Engineer: This site mixes acidic and basic side chains on its helices with exposed hydrophobic ones on its strands, so a binder faces both charged and oily surfaces. The target is a Cro/CI family transcriptional regulator from Bacillaceae, and the binder is a nanobody.

Target sequence: MDKKTVLLLNVEEHLKRMGWTQKELAKRLGKSKDYVSTLKRAKHINLEVAGKLMDVFDLNSLDELFLVAKVDDKNKEK

Starting nanobody: DVQLVESGGGLVQPGGSLRLSCAYSGSNFRVLWVDWYRQAPGKERELVAGIDYFGDDYADSTNYADSVKGRFTISRDSAKNTVYLQMNSLKPEDTAVYYCNALVKIRGEYYLYWGQGTQVTVSS

Backbone model:
């Protein structure tokens, strides 16, 4: 019972699929490369940004936007 | 399972340099990104630098906290399964335990792993 579930944006898999760099995504979003890096690690996302990402990556299902990760908690302290 | 082990910490004088290593080991895994965090006593853990893996030739992208830009450099050596943090022009405020954190894909599932930490102390 020690694993936590974390939701992350699945930006990297879609960049790989599209053949894009983070710079290309930033350009399509009208944002900086640093914004994209921050977005990939975000713990919070507003729905407008989620919709823009779905449009940019041409996604048809909301679940494609996220990945589900488990935190490996073998280390008691962080 | 994947294991992350940090090394390279120590005591250094202000203005000095250290190189931290984060070695990851295991089988049948793909690393998506690796971040360095640090935590000073009584403070929250903060992101220091990150490196994102998109493919060996195109996709390595780095990100830095404003407080370390121009002084720290994150890099990787995929043949050695290691990520480095080169820390130059060290200041007392860089004193902290430094942790590596990795997002890893194993057999179609994603995991976040943390290392045990390595102490960096910058003091006269």

How do they meet?

Analyst: The structures and the effects on binding are all computed, not measured. Numbering runs sequentially along each chain, without an antibody scheme. The binder's D35 in CDR1 and D52 in CDR2 form salt bridges with target R41, and D52 also pairs with target K40. CDR3 makes backbone hydrogen bonds with target K70 and D72. This design is the baseline until a mutant improves on it.

Engineer: What do I51V, D52W, F54I and L112P do to the binder?

Analyst: Predicted binding is far weaker, with no reliable pose. Tryptophan cannot make D52's salt bridges, and proline lacks the amide hydrogen that L112 can offer the target strand. Either could be responsible.

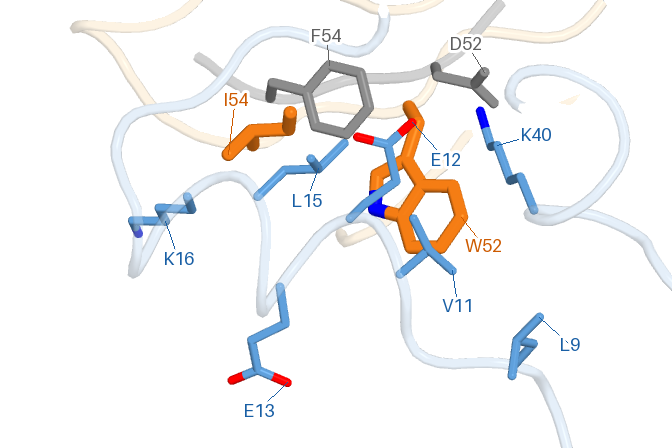
D52W and F54I, with old side chains in gray, new ones in orange, and target residues including E12, L15 and K40 in blue. Dashes in these pictures mark polar contacts in a single prediction; the description keeps to bonds found in a majority of the models.

Engineer: How about W33Y, F54L and L112I?

Analyst: The modelled interaction gets stronger, and this mutant becomes the baseline. Y33 rests against target R41, which tryptophan only grazes. I112 keeps the backbone bonds and adds target A69 to its contacts with target V6 and V71, while L54 retains only target Q22. Better packing at 33 or 112 may explain the gain.

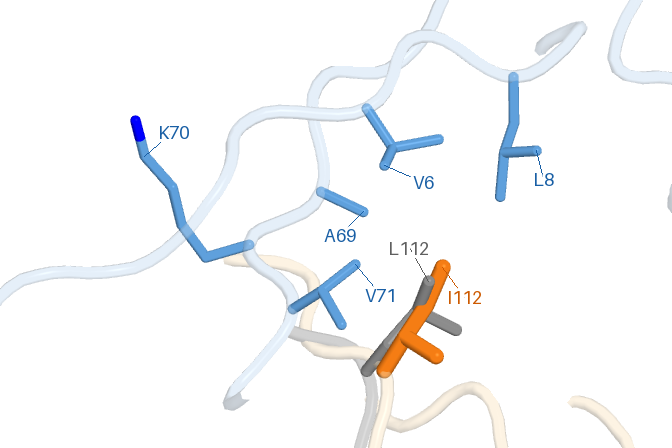
L112I beside target V6, A69 and V71.

Engineer: And Y33V, G50S and Y111S?

Analyst: They are predicted to diminish binding greatly. The smaller V33 and S111 scarcely reach target R41 and K70, respectively, and S50 adds little. The binder shifts, losing hydrogen bonds to target Q22 and E13, so the rings may help seat it.

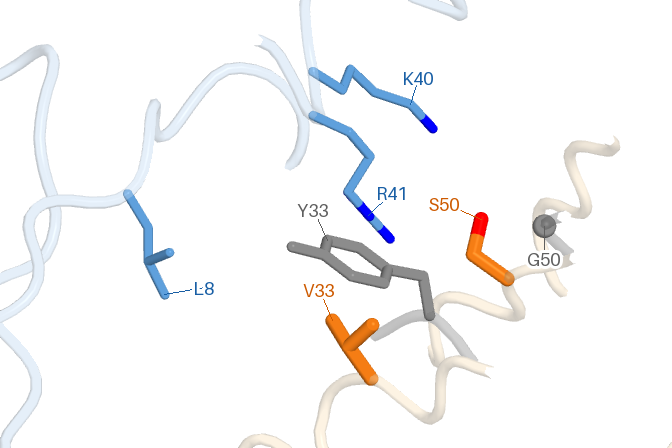
Y33V and G50S near target K40 and R41.

Engineer: What does G55D do alone?

Analyst: Predicted binding is about the same, so the edit is not kept. Glycine has no stable contact here, and aspartate only brushes target K16.

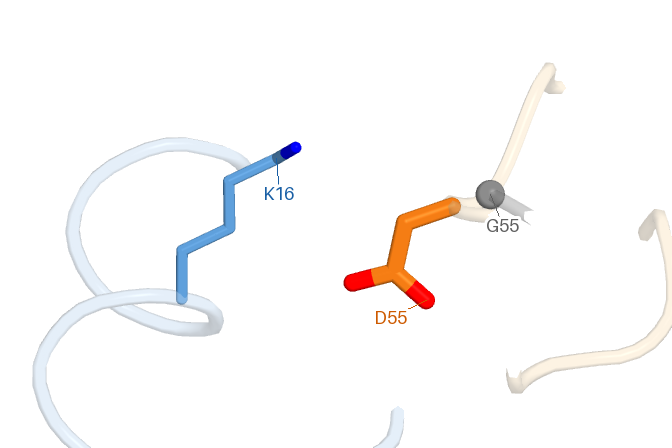
G55D near target K16.

Engineer: What happens with G50Q, D52L, Y110W and I112A?

Analyst: The modelled interaction gets much weaker, and the binder cannot be placed with confidence. The edits remove D52's charge, the Y110 hydroxyl that can bond to target E13, and much of I112's packing surface. Their separate costs are unknown.

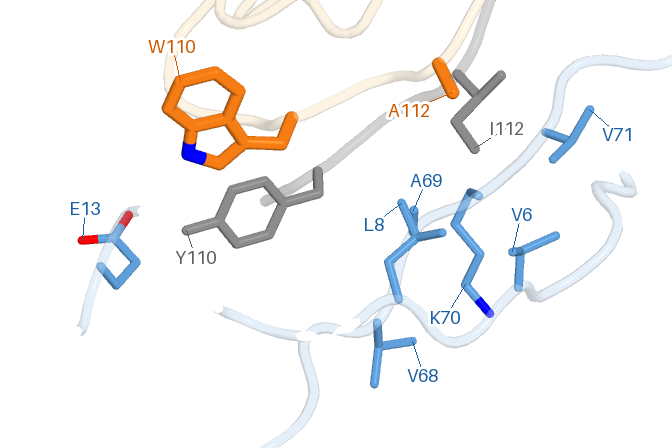
Y110W and I112A laid onto the earlier design's pose, near target V6, E13 and A69.

Engineer: How do L32K, D52L and Y58S fare?

Analyst: Predicted binding is weaker. K32 gains a salt bridge with target E12, but L52 trades bridges to target K40 and R41, and hydrogen bonds to target Q22 and S37, for simple packing. S58 loses tyrosine's contact with target T21. The new charge pair apparently cannot cover those losses.

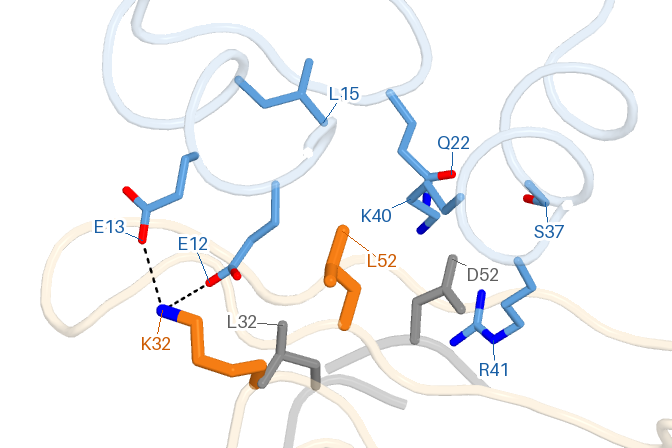
D52L and L32K among target E12, Q22, K40 and R41.

Engineer: What about L32I, Y33W and K105S?

Analyst: This mutant is predicted to bind more weakly. W33 still lies against target R41, but I32 hardly meets target E12. Target E13 loses both its salt bridge to binder K105 and its hydrogen bond to binder Y110, a plausible cost.

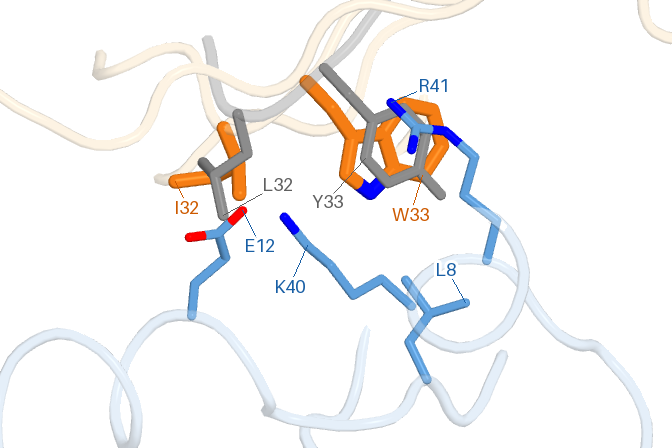
Y33W and L32I beside target E12 and R41.

Engineer: And Y33D, Y111N and I112V?

Analyst: The modelled interaction gets far weaker. D33 pairs with target K40 but gives up the ring's packing against target R41. N111 only skims target K70, and V112 loses target V6, A69 and the backbone bond to target D72. A looser hold on the strand probably contributes.

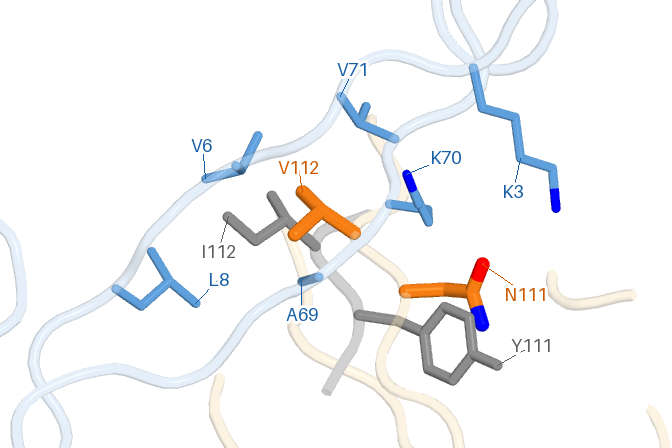
I112V and Y111N near target V6, K70 and V71.

Engineer: What comes of Y33Q, D35Q and L103W?

Analyst: Predicted binding is much weaker, and no trustworthy pose emerges. The edits take away a ring and a negative charge that both meet target R41. Tryptophan may also be too bulky where L103 fits against target L8.

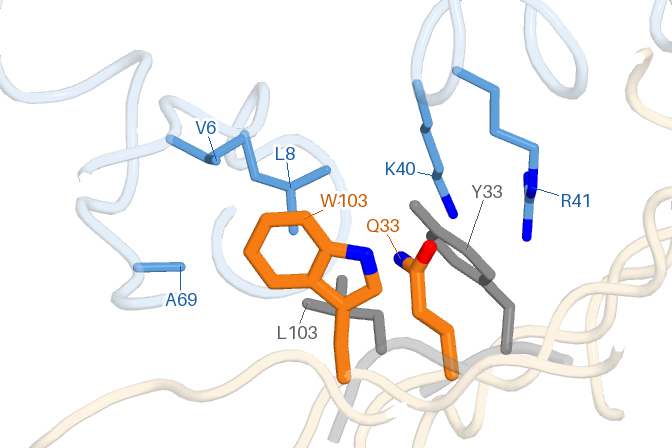
L103W and Y33Q with target L8, K40 and R41.

Engineer: How about L32V, Y33P and D35Y?

Analyst: They are predicted to diminish binding sharply. V32 and P33 lose steady contact with the target, and Y35 touches target R41 without aspartate's salt bridge. The pose moves, and binder D52 loses its bridge to that arginine too, suggesting that these contacts support one another.

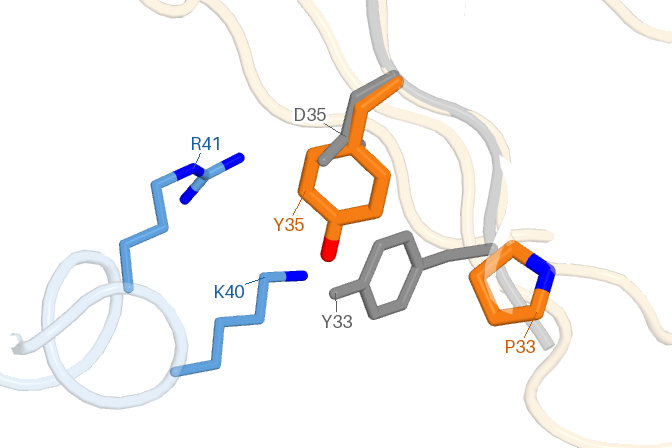
D35Y and Y33P near target K40 and R41, with the old binder laid onto the new pose.

Engineer: What do G50R, L103G and Y111R give?

Analyst: Far weaker predicted binding, with no dependable placement. Positions 50 and 111 sit by target R41 and K70 in the baseline, so arginines there may be repelled. G103 also has no side chain to offer target L8.

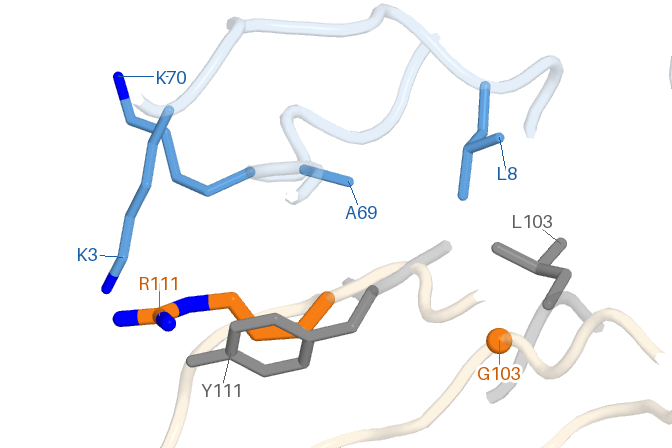
Y111R and L103G with target K3, L8 and K70.

Engineer: And L32N, Y33H, D52E and K105R?

Analyst: The modelled interaction gets weaker. H33 still meets target R41, but N32 leaves target E12. E52 keeps the bridge to target R41 while losing target K40, Q22 and S37, and R105 does not pair with target E13 as lysine does. Keeping a charge need not keep its contacts.

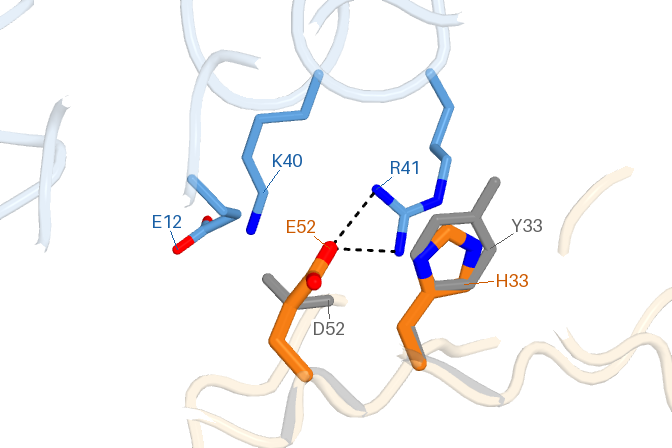
D52E and Y33H near target E12, K40 and R41, with the old binder laid onto the new pose.

Engineer: What does Y111F do by itself?

Analyst: Predicted binding is essentially unchanged, and the baseline keeps tyrosine. Either ring lies against target K70, so the hydroxyl seems dispensable.

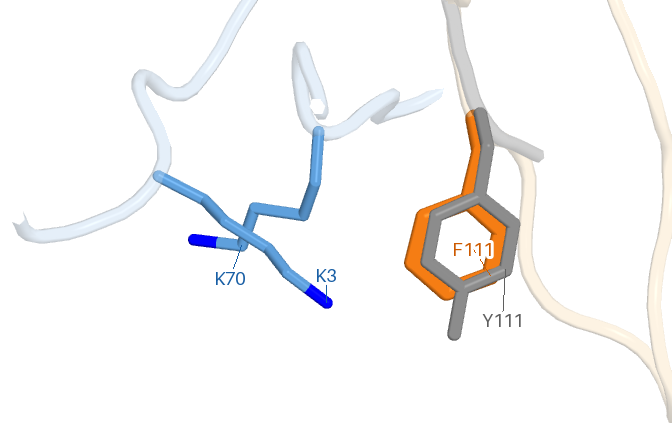
Y111F beside target K3 and K70.

Engineer: And Y111F together with L32Y and D52E?

Analyst: That combination is predicted to diminish binding. F111 stays on target K70. E52 bridges to target K40 and R41 but lacks aspartate's hydrogen bonds to target Q22 and S37. Y32 loses target E12, and CDR3 loses its bonds to target E13. Since Y111F is neutral alone, the other edits are likelier causes.

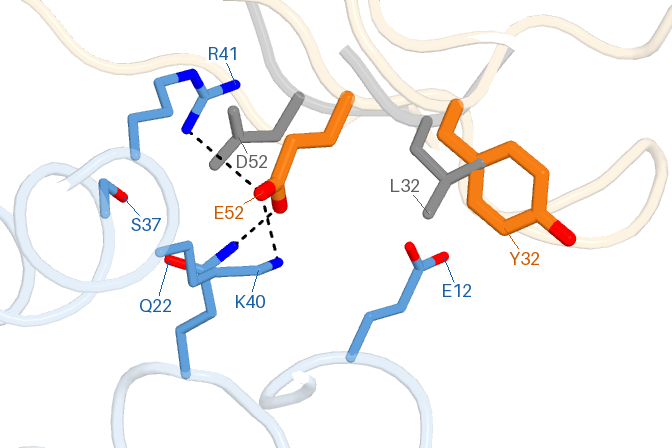
D52E and L32Y among target E12, Q22, S37, K40 and R41.

Engineer: How do I51E, L103Y and I112E fare?

Analyst: The modelled interaction gets far weaker, leaving no credible pose. In the baseline, I112 lies against target V6, A69 and V71, an oily patch likely to disfavor a charge. Tyrosine may crowd the spot where L103 meets target L8. I51 only grazes target R41, so contacts say little about that edit.

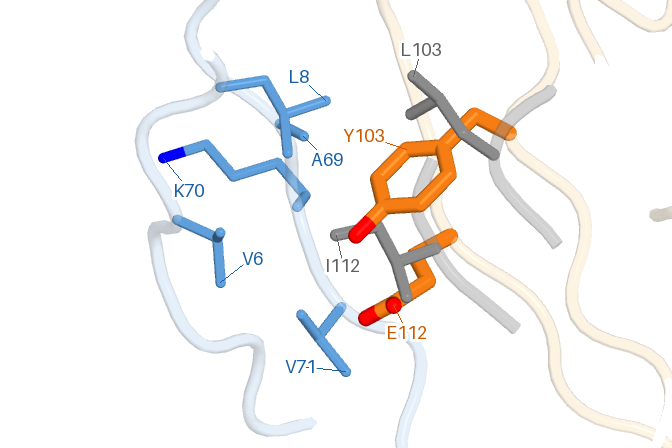
I112E and L103Y with target V6, L8, A69 and V71.

Engineer: What happens with L32D, Y33F, Y53L and G55D?

Analyst: Predicted binding is stronger, and all four edits enter the baseline. F33 packs against target K40 as well as R41. D55 now touches target Q22 and forms a salt bridge with target K33, while binder I51 gains a backbone hydrogen bond with target R41. D32 and L53 make little or no contact. G55D is neutral alone, so any benefit from it presumably depends on the accompanying edits.

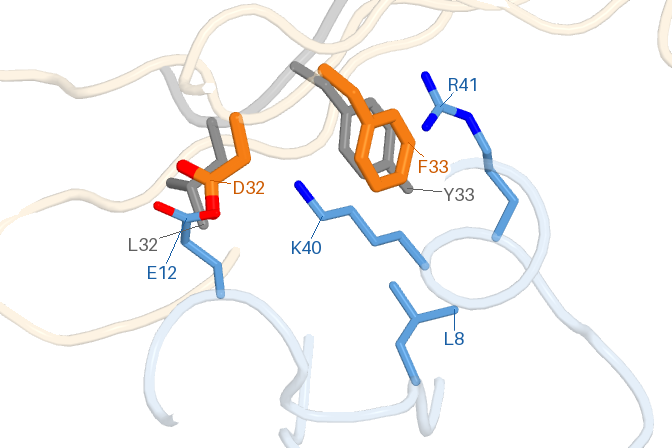
Y33F and L32D beside target E12, K40 and R41.

Engineer: What about F29I, R30I and E109R?

Analyst: They are predicted to boost binding and are carried forward, though none of the new side chains holds a lasting contact. Replacing R30 in CDR1 gives up a salt bridge to target E13 but removes a positive charge from beside target K16. Binder D32 now pairs with target K40, despite also nearing the like charge of target E12. The benefit may be indirect, and no single edit can be credited.

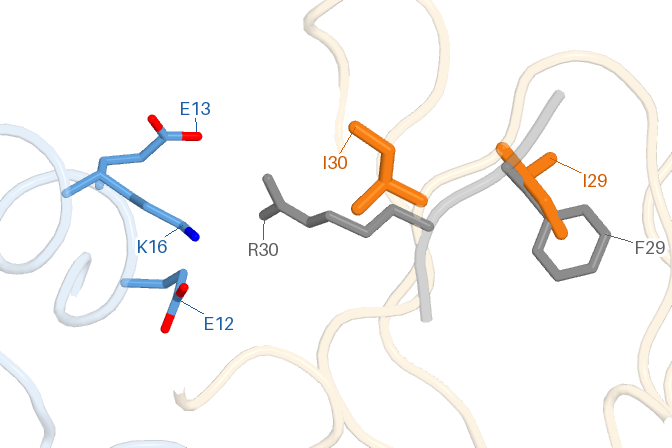
R30I and F29I near target E12, E13 and K16.

Engineer: What does Y58E do alone?

Analyst: The modelled interaction gets stronger, so E58 joins the baseline. Neither residue at this CDR2 position touches the target consistently. Elsewhere, binder R45 gains a salt bridge with target D73, binder W114 settles against that same aspartate, and binder D57 leaves target T21. Extra negative charge may suit the basic target helix that CDR2 faces, but direct contacts do not explain the result.

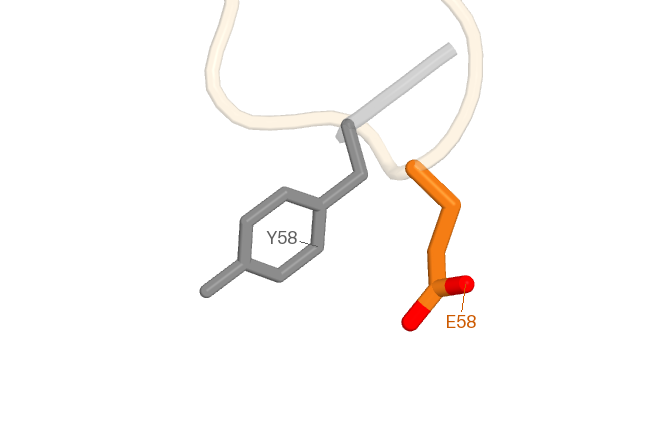
Y58E, with no target residue close enough to be drawn.

Engineer: And F33Y, D52F, A59Y and Y110L?

Analyst: Predicted binding is much weaker. The pose shifts, and F52 keeps only packing against target K40, without aspartate's salt bridges or hydrogen bonds. Y33 scarcely reaches target R41, and Y59 loses the backbone bond with target K33. L110 holds the strand but lets go of target E13. Losing so many polar contacts probably accounts for much of the drop.

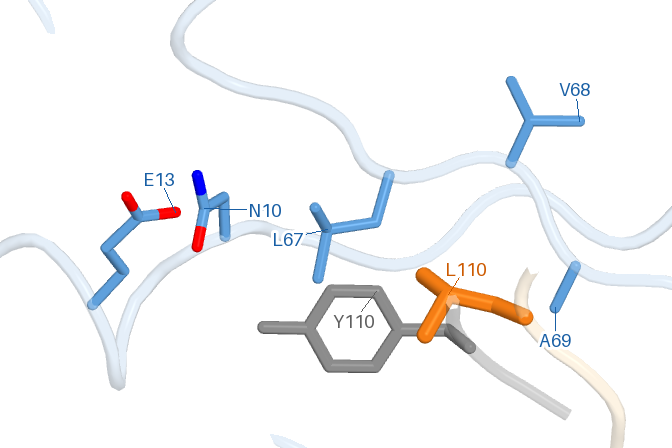
Y110L near target E13, L67 and A69.

Engineer: Which design comes out best overall?

Analyst: The baseline reached with Y58E, whose predicted binding is far stronger than the start's, with a confidently modelled interface. Relative to the start, it carries F29I, R30I, L32D, W33F, Y53L, F54L, G55D, Y58E, E109R and L112I.

Final nanobody: DVQLVESGGGLVQPGGSLRLSCAYSGSNIIVDFVDWYRQAPGKERELVAGIDLLDDDEADSTNYADSVKGRFTISRDSAKNTVYLQMNSLKPEDTAVYYCNALVKIRGRYYIYWGQGTQVTVSS

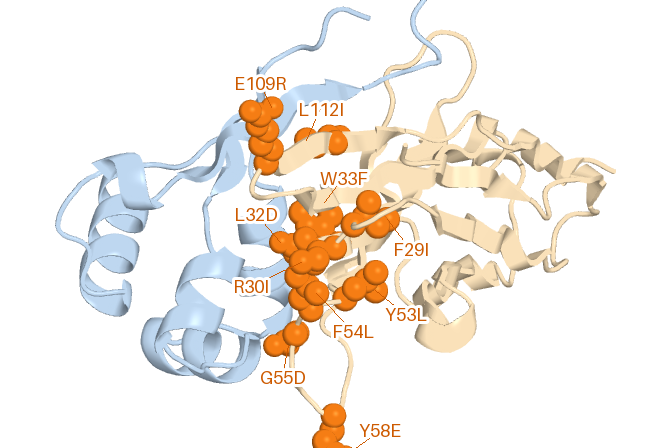
The whole final complex, with the target in pale blue, the binder in pale orange, and side chains that differ from the start as orange spheres.

Engineer: So what does this target want from a binder?

Analyst: The predictions favor acids and an aromatic ring around target K40 and R41: aspartate at binder positions 35 and 52, and phenylalanine or tyrosine at 33. Aspartate seems to suit 52 better than glutamate because it also bonds to target Q22 and S37. Glutamate at 58 is the one improvement isolated by a single edit.

Along the target's strands, they favor a CDR3 that pairs its backbone with target K70 and D72. Binder I112 and L103 cover the hydrophobic patch, a ring at 111 lies against target K70, and binder Y110 and K105 hold target E13.

They disfavor mutants that replace either aspartate at 35 or 52, enlarge G50, resize L103, strip the ring from 33 or 111, or put proline, a charge or a smaller side chain at 112. Those edits come in combinations, so each individual warning is an inference.